Substitutions in a minibinder against CoA pyrophosphatase

The target was CoA pyrophosphatase from Pseudomonadota: MNLVRKIVDEIARGEITLLRERLLSTAPEVPQVPKRSDYDLGPGARPEGSRELTPAAVLVPVVARKEPTLLFTRRTPHLSRHAGQVSFPGGRVHDNDLSLVDTALREMQEETGIVRGNVRVAGFLESYETGTGFAILPVVGLLTDDFEVLPDPNEVEEVFEVPLAFLLDGGNRERRSMEWEGRRREFYAFTYGSHYIWGATAGILVSFADRLMGS

The starting minibinder was: RRRYDNRVVLDIEDDSATLYLDDGTYFKVEFEDEEERDILIRILLSFAEYYFDEQGEDFELYVRDRRR

Backbone model:
Amino acid sequence: MNLVRKIVDEIARGEITLLRERLLSTAPEVPQVPKRSDYDLGPGARPEGSRELTPAAVLVPVVARKEPTLLFTRRTPHLSRHAGQVSFPGGRVHDNDLSLVDTALREMQEETGIVRGNVRVAGFLESYETGTGFAILPVVGLLTDDFEVLPDPNEVEEVFEVPLAFLLDGGNRERRSMEWEGRRREFYAFTYGSHYIWGATAGILVSFADRLMGS
Amino acid sequence: RRRYDNRVVLDIEDDSATLYLDDGTYFKVEFEDEEERDILIRILLSFAEYYFDEQGEDFELYVRDRRR
């Protein structure tokens, strides 16, 4: 029997015991050097010199549907013909936040209208360093399927869901590259319909999938 | 929020596309077909929005389609 299928079936029933066993049970210290990063596929692209990383948190919202999904936001774009960036709900730590979990839940509510009472925290992933100087704590939460979405249209154009099984299928994990000033930079991506998930969001998804699959 | 006169050029060729920022910085993608091209161009444009949004700036996009 496939352990991943057991986890997915458990989530569909609104249960997280097996999921929690695959996750970190306490928040990792937000370290000066996160264990996952935008440089995982190409460490040579990392800027030289030291820099301080800005603390942030995202919620990885696992939705307890018969076919479980992950919930994402798509930012309102600046260009009329261009789809905005896909990401998990989240943002920078604010002075009034009580914890990184509080950051993730506050940002989710601000961006999507989904209240924290709909979220049951399951655990954490390793901290993730972005190429833009953030140290992100990914908080994995189970979202009950009775939530309401009321996005802030100034920040978020769309709230959408992608089947968890699609994201866990290794055949859907793409590796893409671009040339940046003569250097090849590789990154992960997922294509689901008209949605393109890439960069740090895709890297966090790979981190999540790796933990669920035991890799 | 104030508009800035930043110009970004997207050059589209038969098997590649290059995004040029206003300071001469560039990003280039290569593709095999039209579907891959459309995906990779959207990724390039998302990166441009990230780049200028982090600086608190906006930009104007100029597209040069050099395909035959």

Nothing here was measured; every structure and outcome is a prediction.

1. The first mutant was L40D+E49M. On the binder's helix, Leu40 had no steady contact, while Glu49 lay against target Pro77 and His78 and hydrogen-bonded to the latter's backbone. The predicted call: worse. No reliable binding arrangement emerged to show which substitution was responsible, and the starting design remained the baseline.

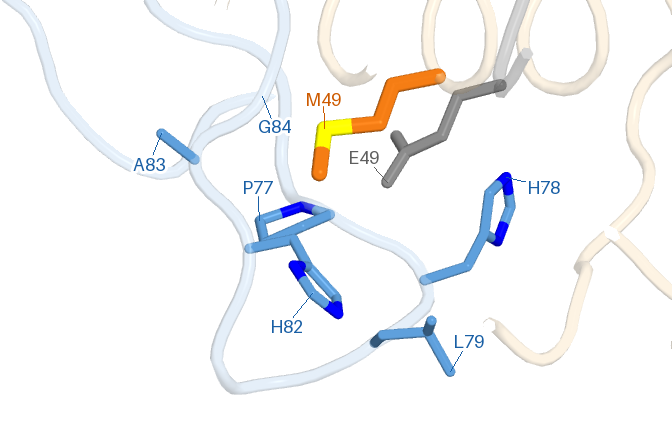
E49M near target Pro77, His78 and His82, with the old side chain gray, the new one orange and target residues blue. These views use one predicted model apiece and draw its polar contacts as dashes; the description keeps to bonds found in a majority of the models.

2. Y26W+E49F replaced the same glutamate along with Tyr26, on the binder's third strand, which hydrogen-bonded to target Glu179, Glu181 and Gly182. This pair in the binder weakened predicted binding. The mutant could not be placed confidently; losing polar groups at two contact sites may have contributed.

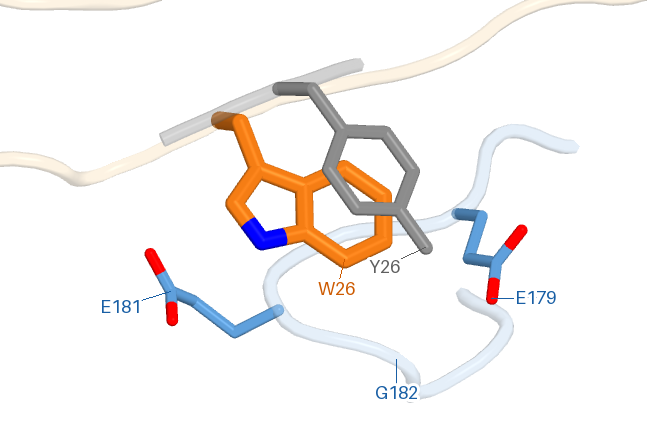
Y26W beside target Glu179, Glu181 and Gly182.

3. K28V+S46I changed the binder's Lys28, whose strand backbone paired with target Glu179, and its helical Ser46, which rested on target Trp198. The modelled interaction suffered. The geometry was uncertain, so crowding by the larger isoleucine was only a possibility.

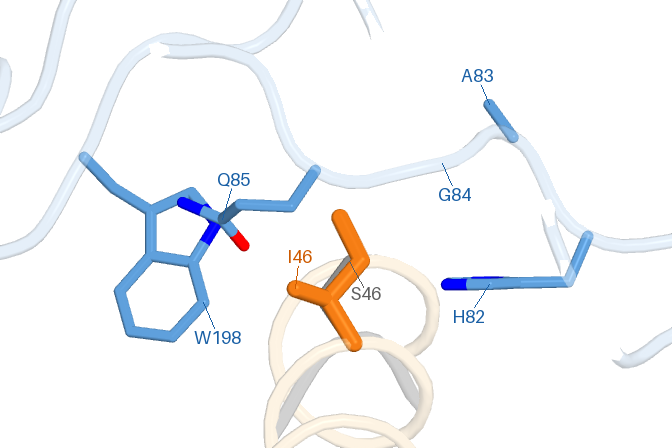
S46I, overlaid on the earlier pose, near target His82, Gln85 and Trp198.

4. T25K+Y50D altered the binder's strand residue Thr25, against target Glu181, and its helix residue Tyr50, which grazed target Gln85. Taken together, they appeared to favor predicted binding and became the baseline. The binder shifted: its Lys25 met target Trp180 and Glu181, and its Asp50 hydrogen-bonded to target His82 and touched Thr132. Binder Glu49 gained contacts with target Arg81 and His82, while binder Leu45 and Leu61 lost theirs. A short hydrogen-bond acceptor plausibly suited these polar loops.

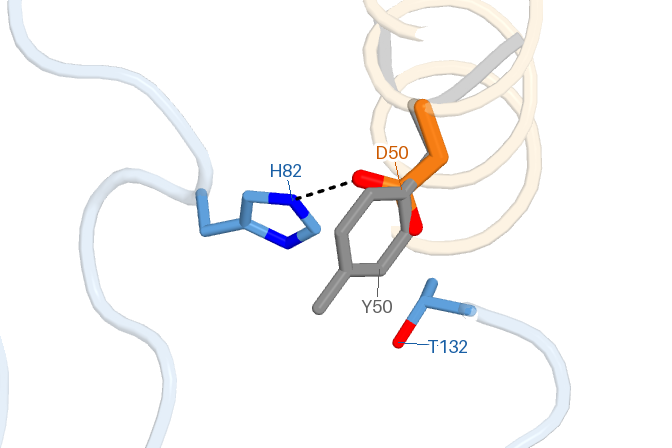
Y50D with target His82 and Thr132, the old binder overlaid on the new pose.

5. L40I+E54K changed binder Leu40, which brushed target Phe187, and binder Glu54, salt-bridged to target Arg51. The short version: predicted binding was far worse. No dependable pose emerged, though putting a positive charge opposite arginine was a plausible cause.

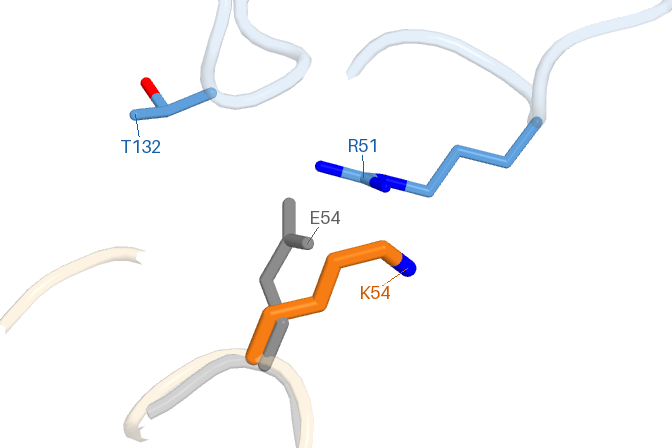
E54K, overlaid on the earlier pose, near target Arg51 and Thr132.

6. I39N+L40M replaced neighbors on the binder's helix: Ile39, against target Tyr196, and Leu40, just reaching target Phe187. At a glance, the pair seemed to help computed binding, and both were kept. Binder Asn39 still met target Tyr196, while binder Met40 skimmed target Ser177, Phe187 and Tyr196. Binder Tyr26 lost several interactions, so the contacts did not readily explain the gain.

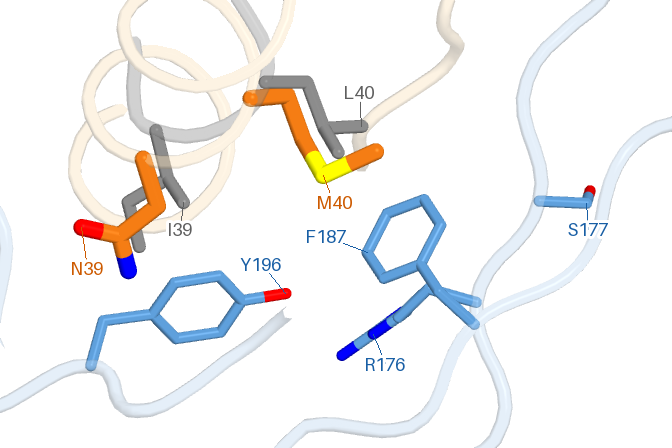
I39N+L40M among target Arg176, Ser177, Phe187 and Tyr196.

7. I43V trimmed a binder helix residue that sat against target Phe187, Tyr196 and Trp198. The predicted call: better, making this the baseline. Valine still reached target Phe187 and Trp198, and binder Glu30 gained a backbone hydrogen bond to target Arg176. One carbon fewer may have let the binder settle more comfortably against these aromatic rings.

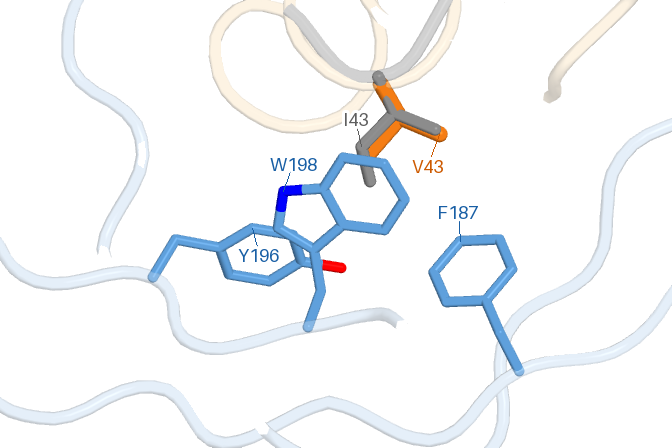
I43V facing target Phe187, Tyr196 and Trp198.

8. K25Y+E35R changed binder Lys25, which lay on target Trp180 and salt-bridged to Glu181, and binder Glu35, on the helix at the fringe of target Thr191 and Gly193. These substitutions weakened modelled binding. The arginine hydrogen-bonded to the backbone of target Gly193, but the tyrosine kept only a contact with target Glu181. Losing the salt bridge and tryptophan contact may have outweighed the gains.

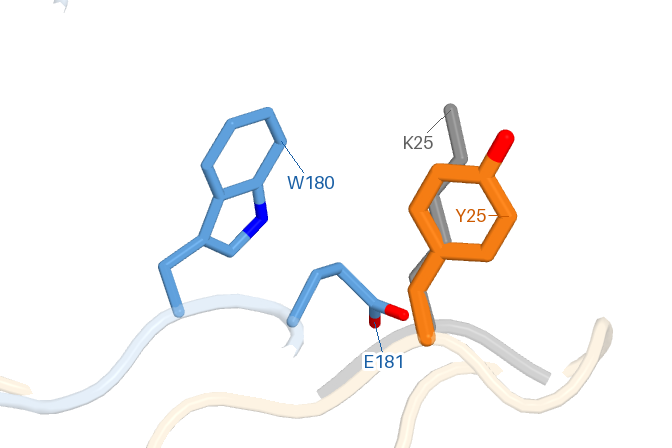
K25Y next to target Trp180 and Glu181.

9. D50Y restored the original tyrosine where binder Asp50 hydrogen-bonded to target His82 and touched Thr132. The predicted interaction suffered. Tyrosine bonded to the backbone of target Thr132 instead, while binder Glu49 and Asp53 lost packing against target Arg81, and the former also lost its bond to target His82. This lone reversal suggested that aspartate helped seat the helix against that loop.

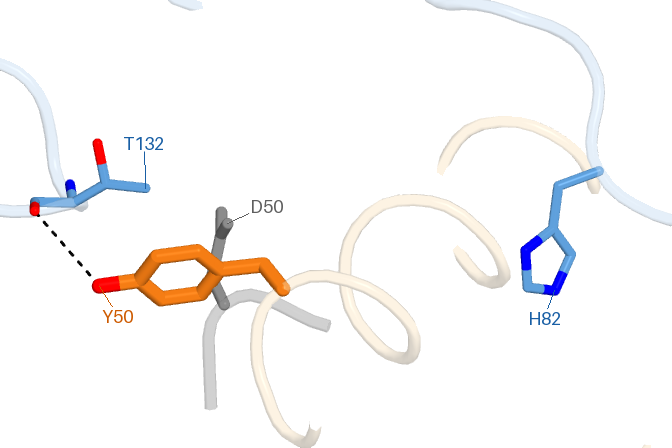
D50Y with target His82 and Thr132.

10. L19A shortened a residue on the binder's second strand that had no lasting target contact. Taken on its own, it appeared neutral for predicted binding and was not kept. Alanine also stayed off the interface, probably explaining the result despite small packing changes elsewhere.

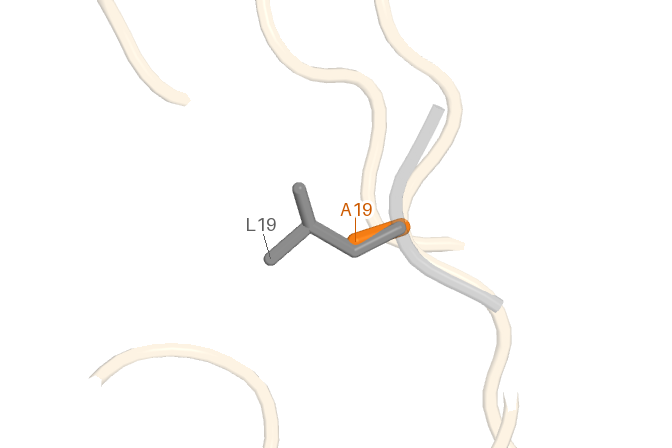
L19A, with no target residue close enough to draw.

11. R7T replaced an arginine on the binder's first strand, likewise without a steady target partner. The short version: likely no change in computed binding, so the baseline stood. Threonine found no partner either, suggesting this charge mattered little to the target.

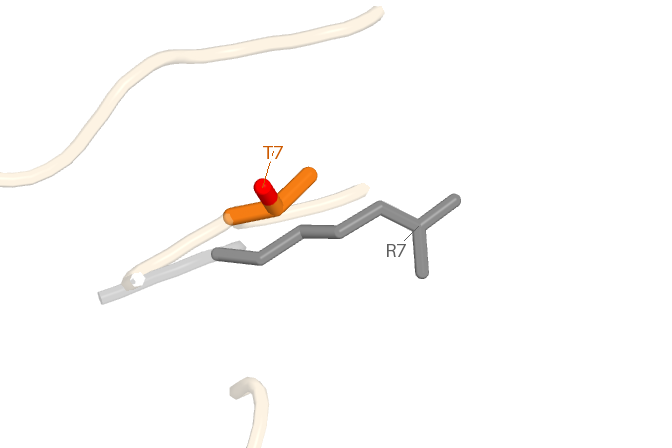
R7T, with no target residue in drawing range.

12. Y20K+K25G+S46T changed three binder residues: Tyr20, off the interface on the second strand; Lys25, against target Trp180 and Glu181; and Ser46, which hydrogen-bonded to target His82 and touched Trp198. On a quick look, the trio seemed binding-neutral in prediction, and it was dropped. Threonine nestled against target His82 and Trp198, while glycine gave up the salt bridge. Binder Tyr26 regained backbone pairing with target Glu181, so gains and losses may have cancelled.

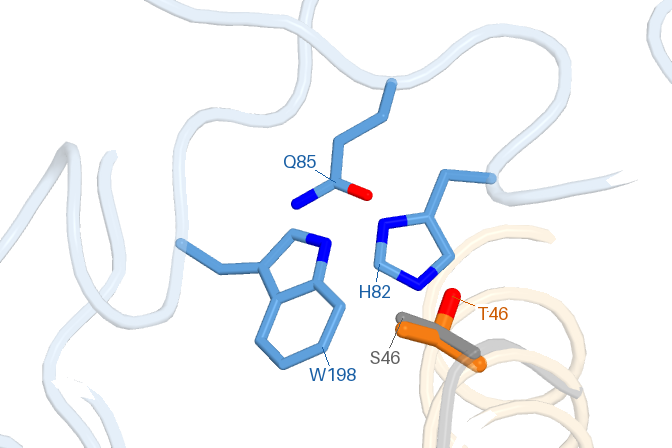
S46T near target His82, Gln85 and Trp198.

13. M40I replaced the binder methionine that now leaned on target Arg176 and Phe187. The predicted call: worse. Isoleucine only grazed target Arg176 and Tyr196, and binder Leu44 lost contact with target Met178. Methionine's longer, unbranched chain probably reached this surface more easily.

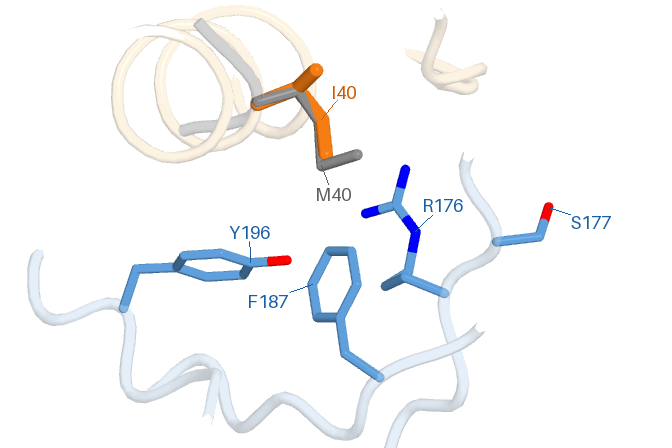
M40I among target Arg176, Ser177, Phe187 and Tyr196.

14. K25Y+V43L+D50H altered the binder's Lys25, Val43 and Asp50, whose respective target partners were Trp180 and Glu181, Phe187 and Trp198, and His82 and Thr132. The combination greatly weakened predicted binding. No trustworthy arrangement emerged; disturbing three contact patches at once may have been too much.

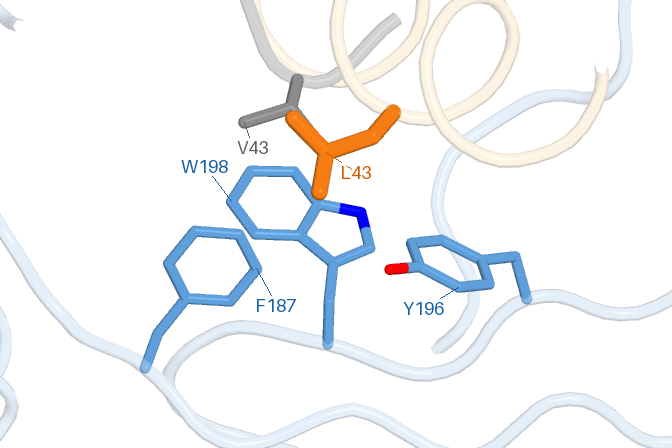
V43L facing target Phe187, Tyr196 and Trp198.

15. E36N+V43A changed the binder's helical Glu36, salt-bridged to target Arg176, and its Val43, against target Phe187 and Trp198. The modelled interaction suffered badly. Asparagine scarcely reached target Arg176, and alanine retained only target Trp198. Binder Glu32 took up a salt bridge to that arginine, apparently too little to offset the losses, which included binder Glu30's backbone bond.

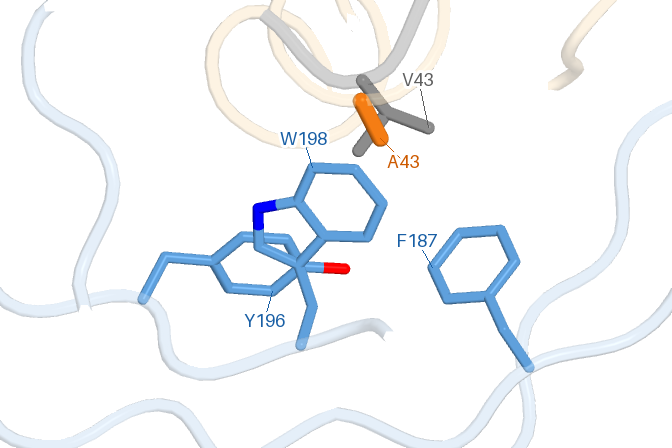
V43A beside target Phe187, Tyr196 and Trp198.

16. D11V+R42E+S46V replaced the binder's first-strand Asp11 and helical Arg42, neither in steady contact, plus its Ser46, which bonded to target His82 and touched Trp198. Taken together, they appeared to favor predicted binding and became the baseline. Binder Glu42 hydrogen-bonded to target Trp198, binder Val46 fitted against target His82 and Trp198, and binder Val11 stayed uninvolved. Engaging the tryptophan's NH group and nonpolar ring plausibly helped, though no substitution was tested alone.

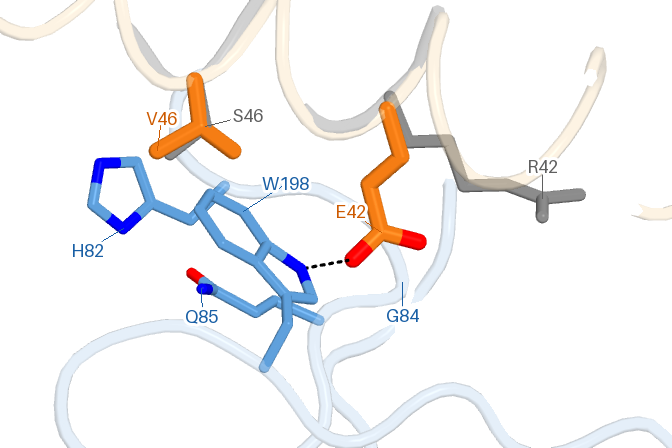
R42E+S46V near target His82, Gly84, Gln85 and Trp198.

17. Q55R+R68Q changed the binder's helical Gln55 and terminal Arg68, neither with a steady target partner. In brief, the pair seemed neutral for computed binding and was not kept. The new residues also stayed off the interface, the likely reason.

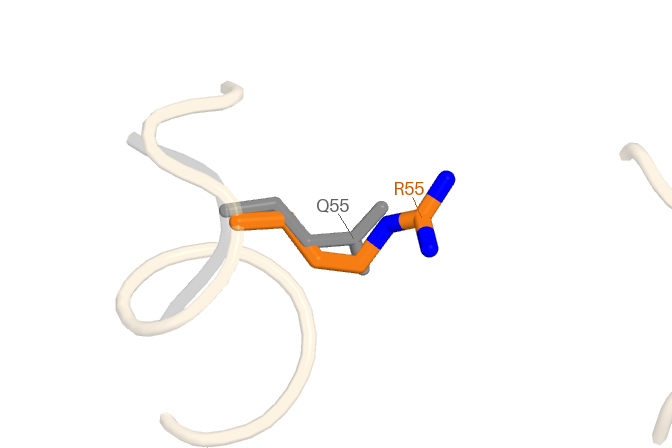
Q55R, with no target residue near enough to show.

The best design was mutant 16, carrying D11V+T25K+I39N+L40M+R42E+I43V+S46V+Y50D. It was predicted to bind far better than the start, with a confidently modelled interface.

Its sequence was: RRRYDNRVVLVIEDDSATLYLDDGKYFKVEFEDEEERDNMIEVLLVFAEDYFDEQGEDFELYVRDRRR

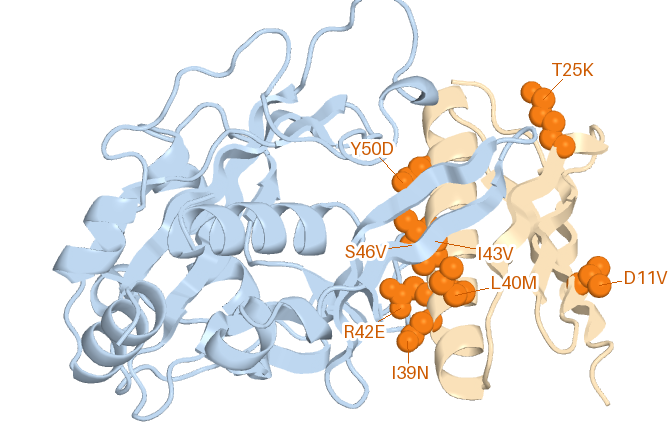
The final complex, with the target pale blue, the binder pale orange and side chains that differ from the start as orange spheres.

The predictions favored a binder that laid a strand along target residues 176–181 and a helix across the target's aromatic patch. On the binder's strand, Lys28 and Glu30 supplied backbone hydrogen bonds, Tyr26 bonded to target Glu179, and Phe27 covered target Met178 and Trp180. Lysine suited binder position 25, offering both packing and a charge opposite target Glu181.

On the binder's helix, the predictions favored carefully sized nonpolar residues: flexible methionine at 40, valine at 43 and a modest side chain such as valine at 46, beside the unchanged Phe47. Acidic residues surrounded them, at binder position 36 for target Arg176, 42 for target Trp198, and 49, 50 and 53 for the target's Arg81–His82 loop.

The clearest things to avoid in the binder were isoleucine at 40 or 43 and tyrosine at 50, each disfavored in a single-substitution comparison. Leucine or alanine at 43, isoleucine at 46, tyrosine at 25 and loss of the acids at 36, 49 or 54 were also suspect, but appeared only in combinations. Substitutions confined to positions off the interface left predicted binding about the same.